# Redesigning a nanobody against a DUF167 protein

The target was a DUF167 domain-containing protein from Sulfurimonas sp.

Target sequence: MKAKNLKHLFYEWQGDILVLNILGTPAAKRDVVGKVKGNQLKVSVKAQPVAGRATDYMVAFLAKEFGIKISDFEVVYGRESIHKQLRIKAPKKLPKEIKYE

Starting nanobody, numbered sequentially along the chain: QVQLVESGGGLVQAGGSLRLSCVVSGSDFDIFGVGWYRQAPGKQRELVAAIAGSGNPFYVDSVKGRFTISKDNAKKTVYLQMNSLKPEDTADYFCNLGDRFNFTKQVWGQGTQVTVSS

In silico complex, binder last:
């Protein structure tokens, strides 16, 4: 009996779709995929937090980091919040903190 | 067209409970999540809880242990059970559906008022 609770992870795989929990920091000095905090991956972006603009900018940034198109992203919730969940189709590159399953 | 209708708000004493409902029409309810936001007078709208299409919940720290979000796929309804209510929970409550990335005009309903008296 070795089943482990994966609720501590900031991501999960649903087939080839990466479901990713994000804690956003808009109006930052740099665009960066930061460290894990609890069940969320910190992501900083330079864009201002106006009318979802920071979210659109963040997705464009992450598309480059994951080696995919912006059309491969879906916002599950939190477009107008620093707390977001994204669905990411078949990323070709991963941040060091995320493992393929 | 996507429509979201909130209901279940009202006046309640501190320590009391309310259950909010968010009925979603015109969208892929199973794929997208629903977020509950609240807005007190003079403040910015803030996310308090969300539920993914899969049913996995998220809560901000200020409501953990007091609020429970759930969904009924057959009724395309998301519920927010609010227990142990406090005066600082007083706000208009709105639900919002997730979307595909791209510029998408978000549609907000009229909300449902929750007033918690001491």
């Amino acid at each position: 009996m070795k089943a482990k609770n994966l609720k501590h992870l900031f991501y999960e795989w649903q087939g080839d779709i990466l479901v990713l929990n994000i804690l956003g920091t808009p109006a930052a000095k740099r665009d960066v995929v930061g460290k894990v905090k609890g069940n969320q991956l910190k992501v900083s972006v330079k864009a201002q937090p106006v009318a979802g603009r920071a979210t659109d900018y963040m997705v464009a940034f992450l598309a480059k980091e994951f080696g995919i198109k912006i059309s491969d992203f879906e916002v599950v919730y939190g477009r107008e919040s620093i707390h977001k969940q994204l669905r990411i189709k078949a990323p070709k590159k991963l941040p060091k903190e995320i493992k393929y399953e | 067209q996507v429509q979201l209708v909130e209901s279940g708000g009202g006046l309640v004493q501190a320590g009391g409970s309310l259950r909010l409902s968010c009925v979603v029409s015109g969208s892929d309810f199973d794929i997208f999540g629903v977020g509950w936001y609240r807005q007190a007078p003079g403040k910015q709208r803030e996310l308090v809880a969300a539920i993914a299409g899969s049913g996995n919940p998220f809560y901000v720290d200020s409501v953990k242990g007091r609020f429970t979000i759930s969904k009924d796929n057959a009724k395309k309804t998301v519920y927010l059970q609010m227990n142990s209510l406090k005066p600082e929970d007083t706000a208009d409550y709105f639900c919002n559906l997730g979307d595909r990335f791209n510029f998408t005009k978000q549609v907000w309903g009229q909300g449902t008022q929750v007033t918690v008296s001491s």

All structures and binding changes here were computed, not measured, and reflect how a prediction model rated each variant's interface.

## D99G + T104R

Let's begin in the binder's CDR3. D99 made a backbone hydrogen bond with target V75 and a salt bridge with target R79, while T104 had no lasting contact.

The calculation favored this pair, making it the best design so far. G99 kept the backbone bond, and R104 formed a hydrogen bond to target R79 involving the backbone. The salt bridge disappeared, as did another between binder R100 and target E74, so neither seemed essential.

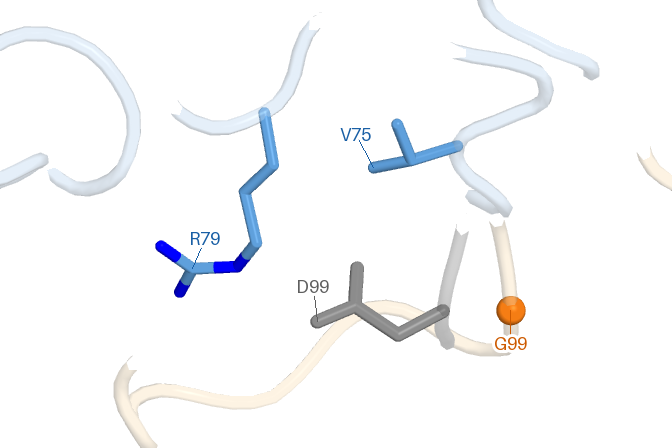
D99G near target V75 and R79, with the old side chain gray, the new one orange and target residues blue. Dashes in these pictures mark polar contacts in a single prediction; the text follows the consensus of the predictions, so the two can differ.

## V34E + F101L

In CDR1, V34 only grazed target V76. In CDR3, F101 lay against target D56, V59 and F73, and shared a backbone hydrogen bond with F73.

This design was disfavored. L101 packed against target V59, V75 and R79 but lost the F73 bond, while E34 stayed marginal. Leucine may have filled the largely hydrophobic patch less well than a ring.

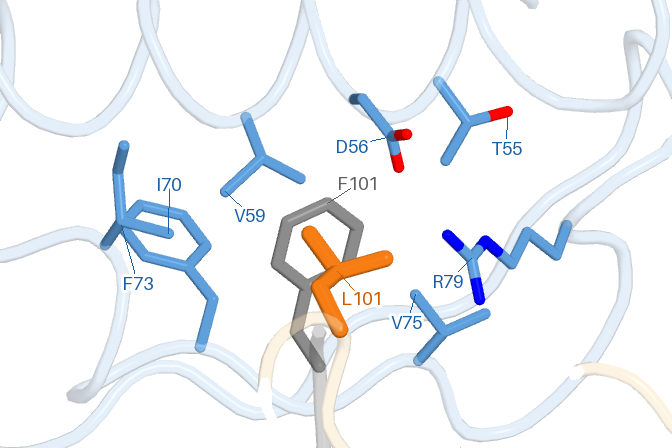
F101L among target T55, D56, V59, I70, F73, V75 and R79.

## F32N + A52T + G99R + R104G

Next came all three loops at once. Binder F32 rested on target E74, A52 in CDR2 brushed V76, Y77 and Q85, and G99 and R104 bonded to V75 and R79, respectively.

The calculation strongly disfavored the combination and could not place the binder reliably. An arginine at 99 might have been repelled by target R79, but no single change could be blamed.

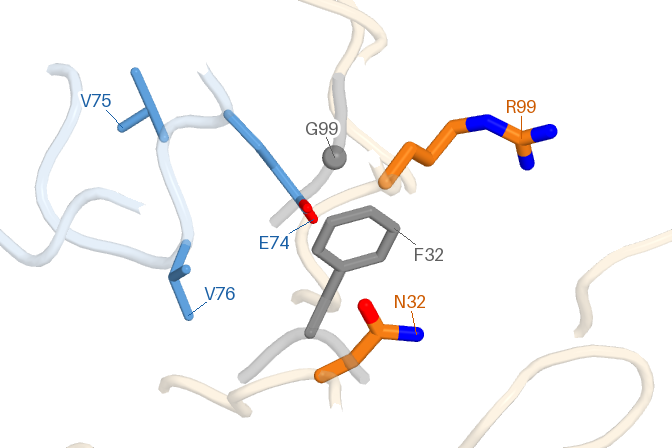
G99R and F32N near target E74, V75 and V76.

## G35S + A52F + F58V + G98S

Binder G35 in CDR1, A52 in CDR2 and G98 in CDR3 lightly touched the target's V75–Y77 strand. F58, in CDR2, packed against target Y77 and H83.

These changes were heavily disfavored, leaving no trustworthy complex. Enlarging three small residues while removing an aromatic ring may have spoiled the fit.

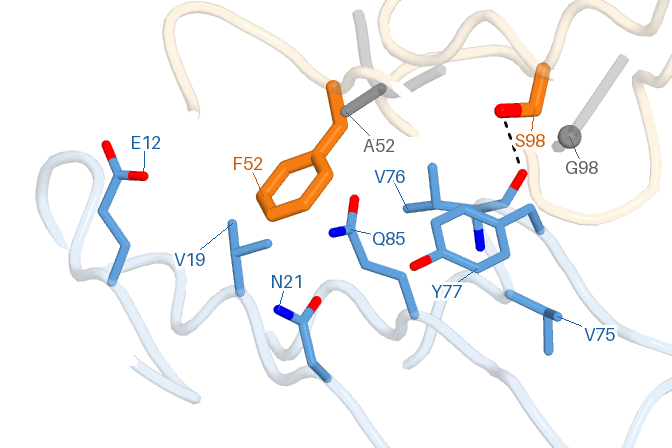
A52F and G98S with target residues including V75, V76, Y77 and Q85.

## R104G + Q106N

Back in CDR3, R104 bonded to target R79, and Q106 lay against R79 and E80.

The calculation was essentially indifferent, so the best design so far stood. G104 hardly reached R79, while N106 packed against it and hydrogen-bonded to target E80. Gains and losses perhaps balanced.

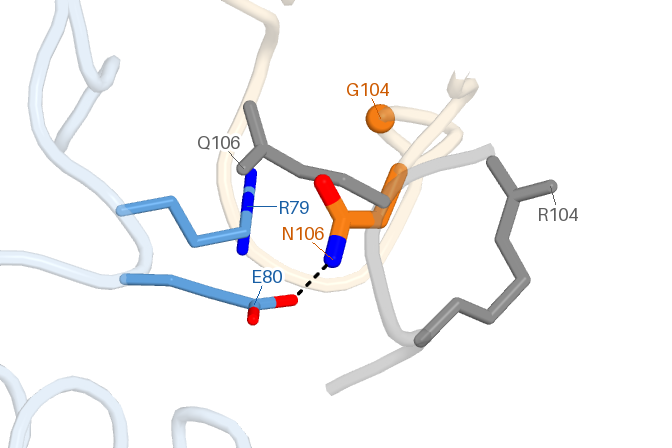
Q106N and R104G beside target R79 and E80.

## V34I + F58L

Here both changes stayed hydrophobic. Binder V34 skimmed target V76, and F58 sat against target Y77 and H83.

Even this conservative pair was sharply disfavored, with no reliable placement. Leucine may be a poor substitute for a flat ring against two aromatic neighbors, though V34I could also have contributed.

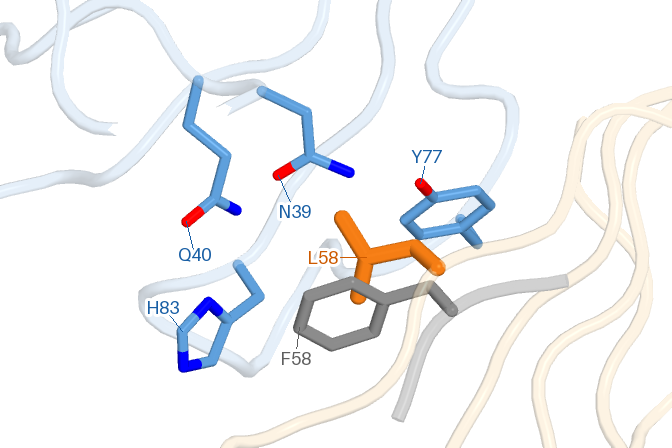
F58L near target N39, Q40, Y77 and H83.

## F32Y + G98Y + G99W + N102K

Binder F32 leaned on target E74, G98 brushed V75 and V76, G99 paired with V75's backbone, and N102 in CDR3 hydrogen-bonded to R79.

The calculation came down heavily against this design and found no convincing arrangement. Large rings in place of both glycines probably crowded the target strand.

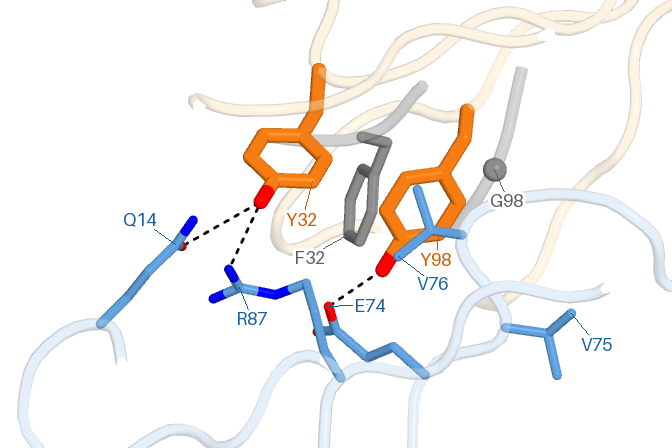
F32Y and G98Y with target Q14, E74, V75, V76 and R87.

## G33A + S54T + F101G + R104G

G33 in CDR1 shared a backbone hydrogen bond with target V76, and S54 in CDR2 had no regular partner. Binder F101 covered target D56, V59 and F73, while R104 bonded to R79.

The result was disfavored. A33 packed against target V76 and Y77, but its backbone pairing vanished, along with G99's to V75. G101 only hydrogen-bonded to target E74, T54 grazed Q14, and G104 lost contact. Weaker strand pairing and the missing ring were plausible causes.

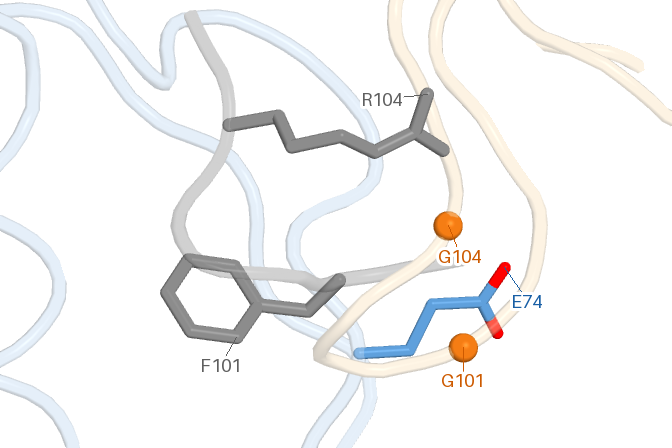
F101G and R104G near target E74, with the old binder laid onto the new pose.

## F32G + G98L + G99D + F103Y

Binder F32 touched target E74, G98 and G99 ran alongside V75, and F103 in CDR3 packed against target D56 and I70.

This set was strongly disfavored and gave no dependable structure. Leucine may have been too bulky at 98, although there were no reliable contacts to confirm that.

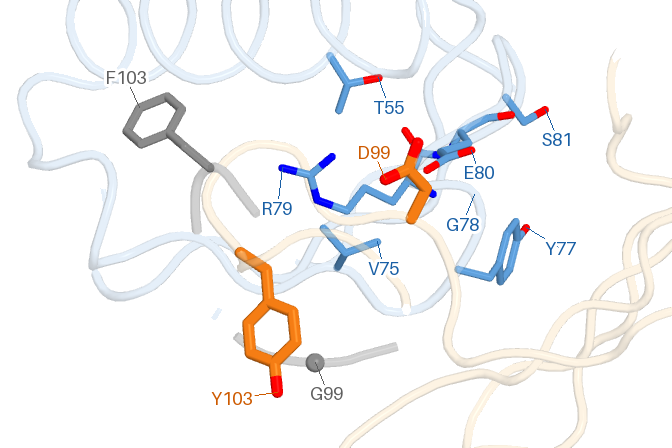
G99D and F103Y laid onto the earlier design's pose, with target residues including T55, V75 and R79.

## N102V + R104K

Both of these CDR3 residues made hydrogen bonds to target R79 involving the backbone.

The calculation favored the pair, and it became the best design so far. V102 settled against target I70 and S71, K104 formed a salt bridge with target D56, and binder F101 extended its packing to V75 and R79. Placing a hydrophobic residue beside isoleucine and a positive charge beside aspartate likely helped.

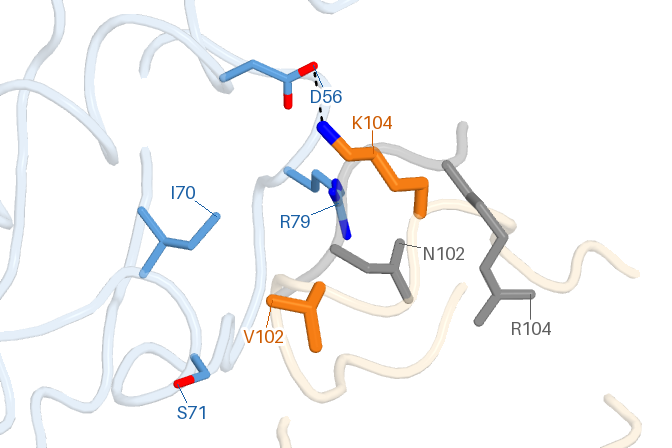
N102V and R104K with target D56, I70, S71 and R79.

## G98Y + F101L + F103Y + Q106N

Within CDR3, G98 grazed target V75 and V76, and F101 packed broadly across D56, V59, I70, F73, V75 and R79. F103 hydrogen-bonded to target R79, and Q106 contacted R79 and E80.

The combination was heavily disfavored, and its binding position was uncertain. Crowding at 98 and reduced packing at 101 were both possible explanations.

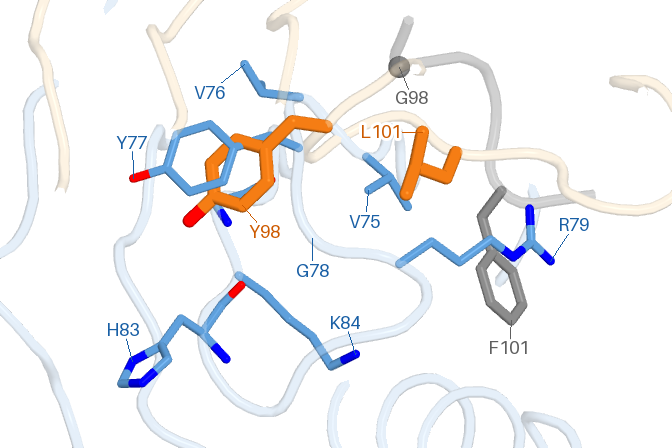
F101L and G98Y laid onto the earlier design's pose, with target residues including V75–R79.

## A52T + G99D

Binder A52 lightly touched target V76, Y77 and Q85, while G99 paired with V75's backbone.

The calculation disfavored this by a wide margin. D99 kept the backbone bond, T52 stayed marginal, and binder R100 regained its salt bridge with target E74. However, binder F101 lost its packing against V75 and R79. Those shifts did not readily explain so large a drop.

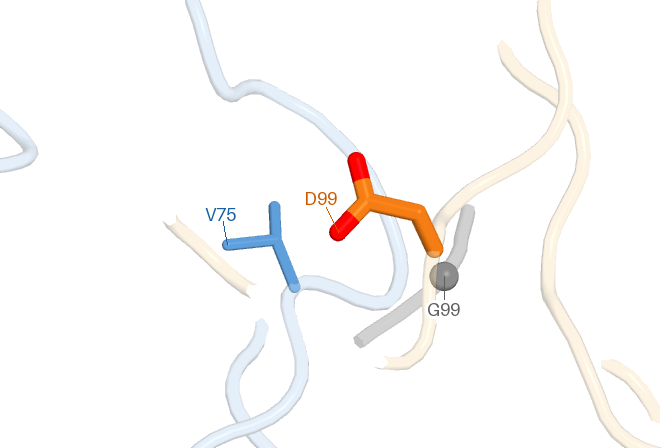
G99D beside target V75.

## G33L + G99A + V102L + F103Y

Binder G33 and G99 held target V76 and V75 through backbone bonds. V102 rested on target I70 and S71, and F103 bonded to R79.

Enlarging all four was strongly disfavored, and no credible complex emerged. A leucine at 33 may have kept the backbones too far apart to pair.

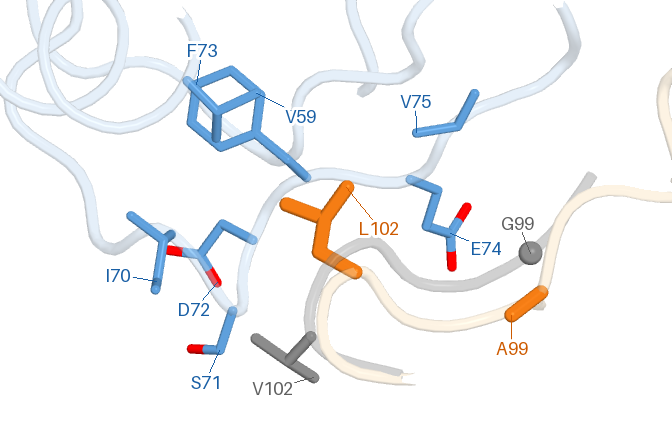
V102L and G99A laid onto the earlier design's pose, with target V59 and I70–V75.

## G33E + G99N

Now consider just those two binder glycines, paired with target V76 and V75.

Again the calculation strongly disfavored the changes, without a reliable placement. Since position 99 had paired with V75 even as aspartate, I would suspect the glutamate at 33.

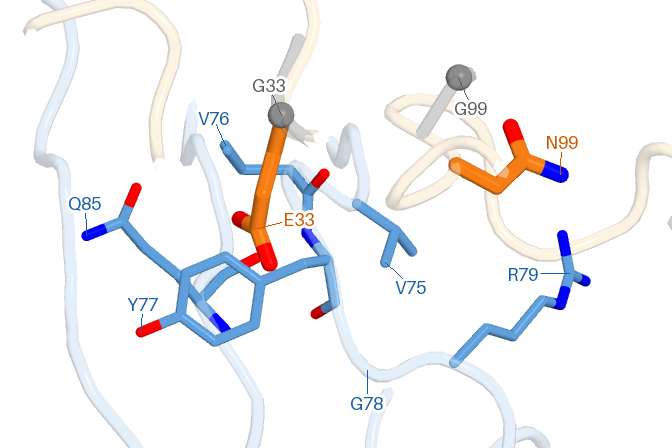
G99N and G33E laid onto the earlier design's pose, with target V75–R79 and Q85.

## G35S + G98N

Binder G35 just reached target Y77, and G98 just reached V75 and V76.

This pair was also sharply disfavored, leaving the complex unresolved. Light contact need not mean spare room, and either side chain might have crowded the strand.

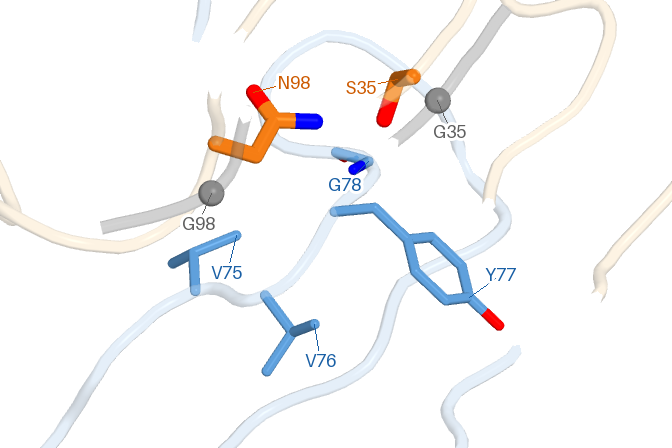
G98N and G35S along target V75–G78.

## F32N + G98S + G99D + Q106D

Binder F32 packed against target E74, G98 skimmed V75 and V76, and G99 paired with V75. Q106 lay against target R79 and hydrogen-bonded to E80.

The calculation favored this set, which became the best design so far, and the binder shifted position. S98 hydrogen-bonded to target V75's backbone, D99 bonded to R79, and N32 lost contact. Salt bridges joined binder D106 to target R79, framework R45 to target E80, and binder R100 to target E74. Binder F101 left target D56, V59 and I70, which V102 and F103 covered instead.

Better charge matching probably helped. Notice that F32N, G98S and G99D had each appeared in disfavored designs, so their value apparently depended on the accompanying changes.

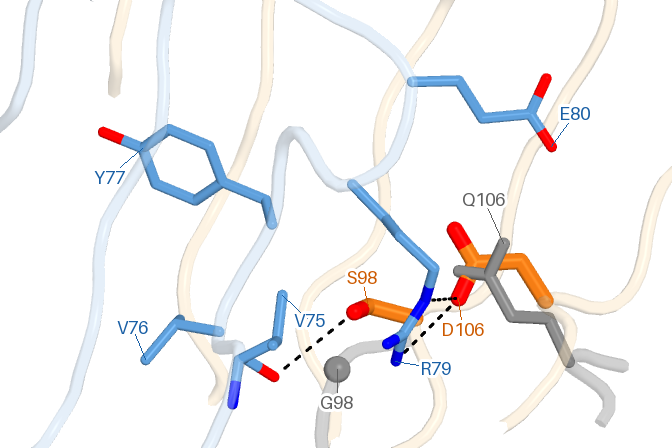
G98S and Q106D with target V75, V76, Y77, R79 and E80.

## R100Y + F101L

In this arrangement, CDR3's R100 formed a salt bridge with target E74 and paired with V75's backbone. F101 hydrogen-bonded to target R79.

The changes were heavily disfavored. Both positions kept their backbone bonds, but Y100 could only pack against E74, and binder S98 lost its bond to V75. Removing the charge pair may have hurt, though F101L could have shared the blame.

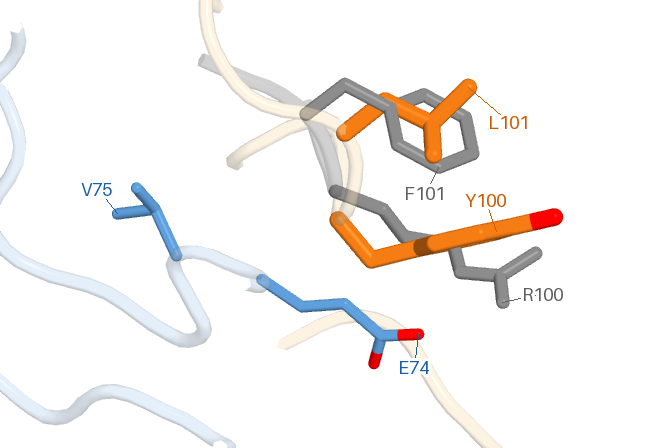
R100Y and F101L near target E74 and V75.

## A50N + A52P + N56T + F103N

In CDR2, A50 packed against target Y77, A52 brushed V76 and Q85, and the binder's N56 grazed E12. F103 bonded to target D56 and lay against D56 and I70.

The calculation disfavored this design. N50 and P52 kept similar contacts, T56 lost touch, and N103 held target D56 but not I70. Polar replacements may have suited Y77 and I70 less well, even though binder V102 picked up I70.

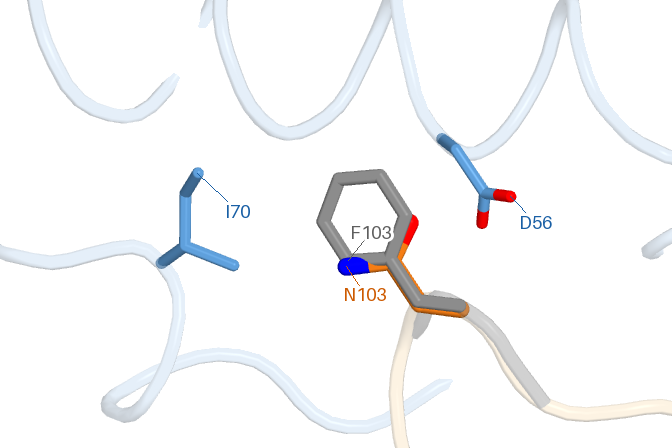
F103N beside target D56 and I70.

## F58I + S98G + V102N + D106E

Binder F58 lay against target Y77 and H83, S98 bonded to V75, V102 packed against V59, and D106 formed a salt bridge with R79.

This combination was strongly disfavored, and the binder moved. I58 kept Y77 but lost H83, G98 lost its hydrogen bond, and N102 had no lasting contact. E106 lost the salt bridge and sat near target E80, where like charges probably repelled.

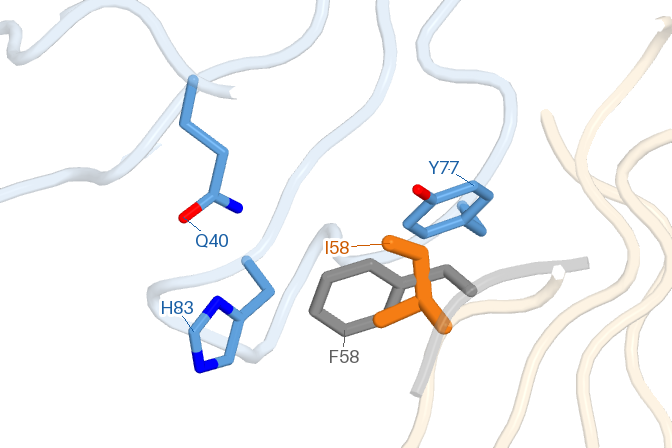
F58I near target Q40, Y77 and H83.

## What the predictions favor

The best design overall came from F32N + G98S + G99D + Q106D. It differed from the start by F32N + G98S + N102V + T104K + Q106D, with D99 restored. The calculation strongly favored it over the start and was confident in its interface.

Final sequence: QVQLVESGGGLVQAGGSLRLSCVVSGSDFDINGVGWYRQAPGKQRELVAAIAGSGNPFYVDSVKGRFTISKDNAKKTVYLQMNSLKPEDTADYFCNLSDRFVFKKDVWGQGTQVTVSS

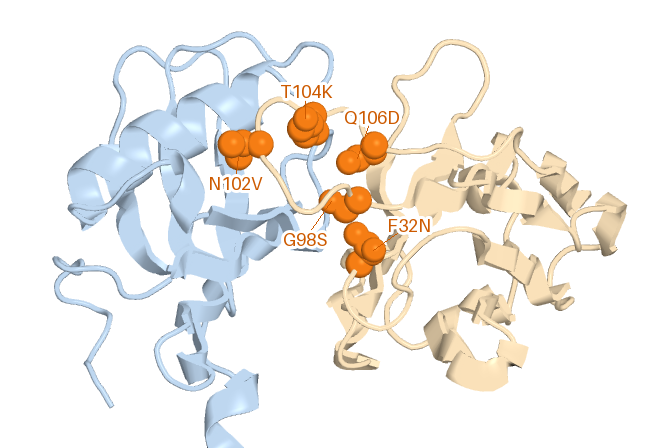
The final complex, target pale blue and binder pale orange, with side chains that differ from the start as orange spheres.

So what did this target want? Changes always came in groups, so these lessons are inferences. The predictions favored close hydrogen bonding to the target's V75–V76 backbone, through glycine at binder 33, the backbone of 100 and a small serine at 98. They favored an aromatic F58 against target Y77 and H83, with small residues at binder 35, 50 and 52.

In CDR3, they favored keeping F101 and placing hydrophobic V102 and F103 against target V59 and I70. Around these, they favored matched charges: binder R100 with target E74, D106 with R79, and R45 with E80. Framework Y37, L47, V60 and W108 added packing against the target's E80–H83 stretch.

The predictions argued against any side chain at binder 33, bulk at 98 or 99, losing the rings at 58 or 101, tyrosine at 103, and an acid at 106 long enough to approach target E80.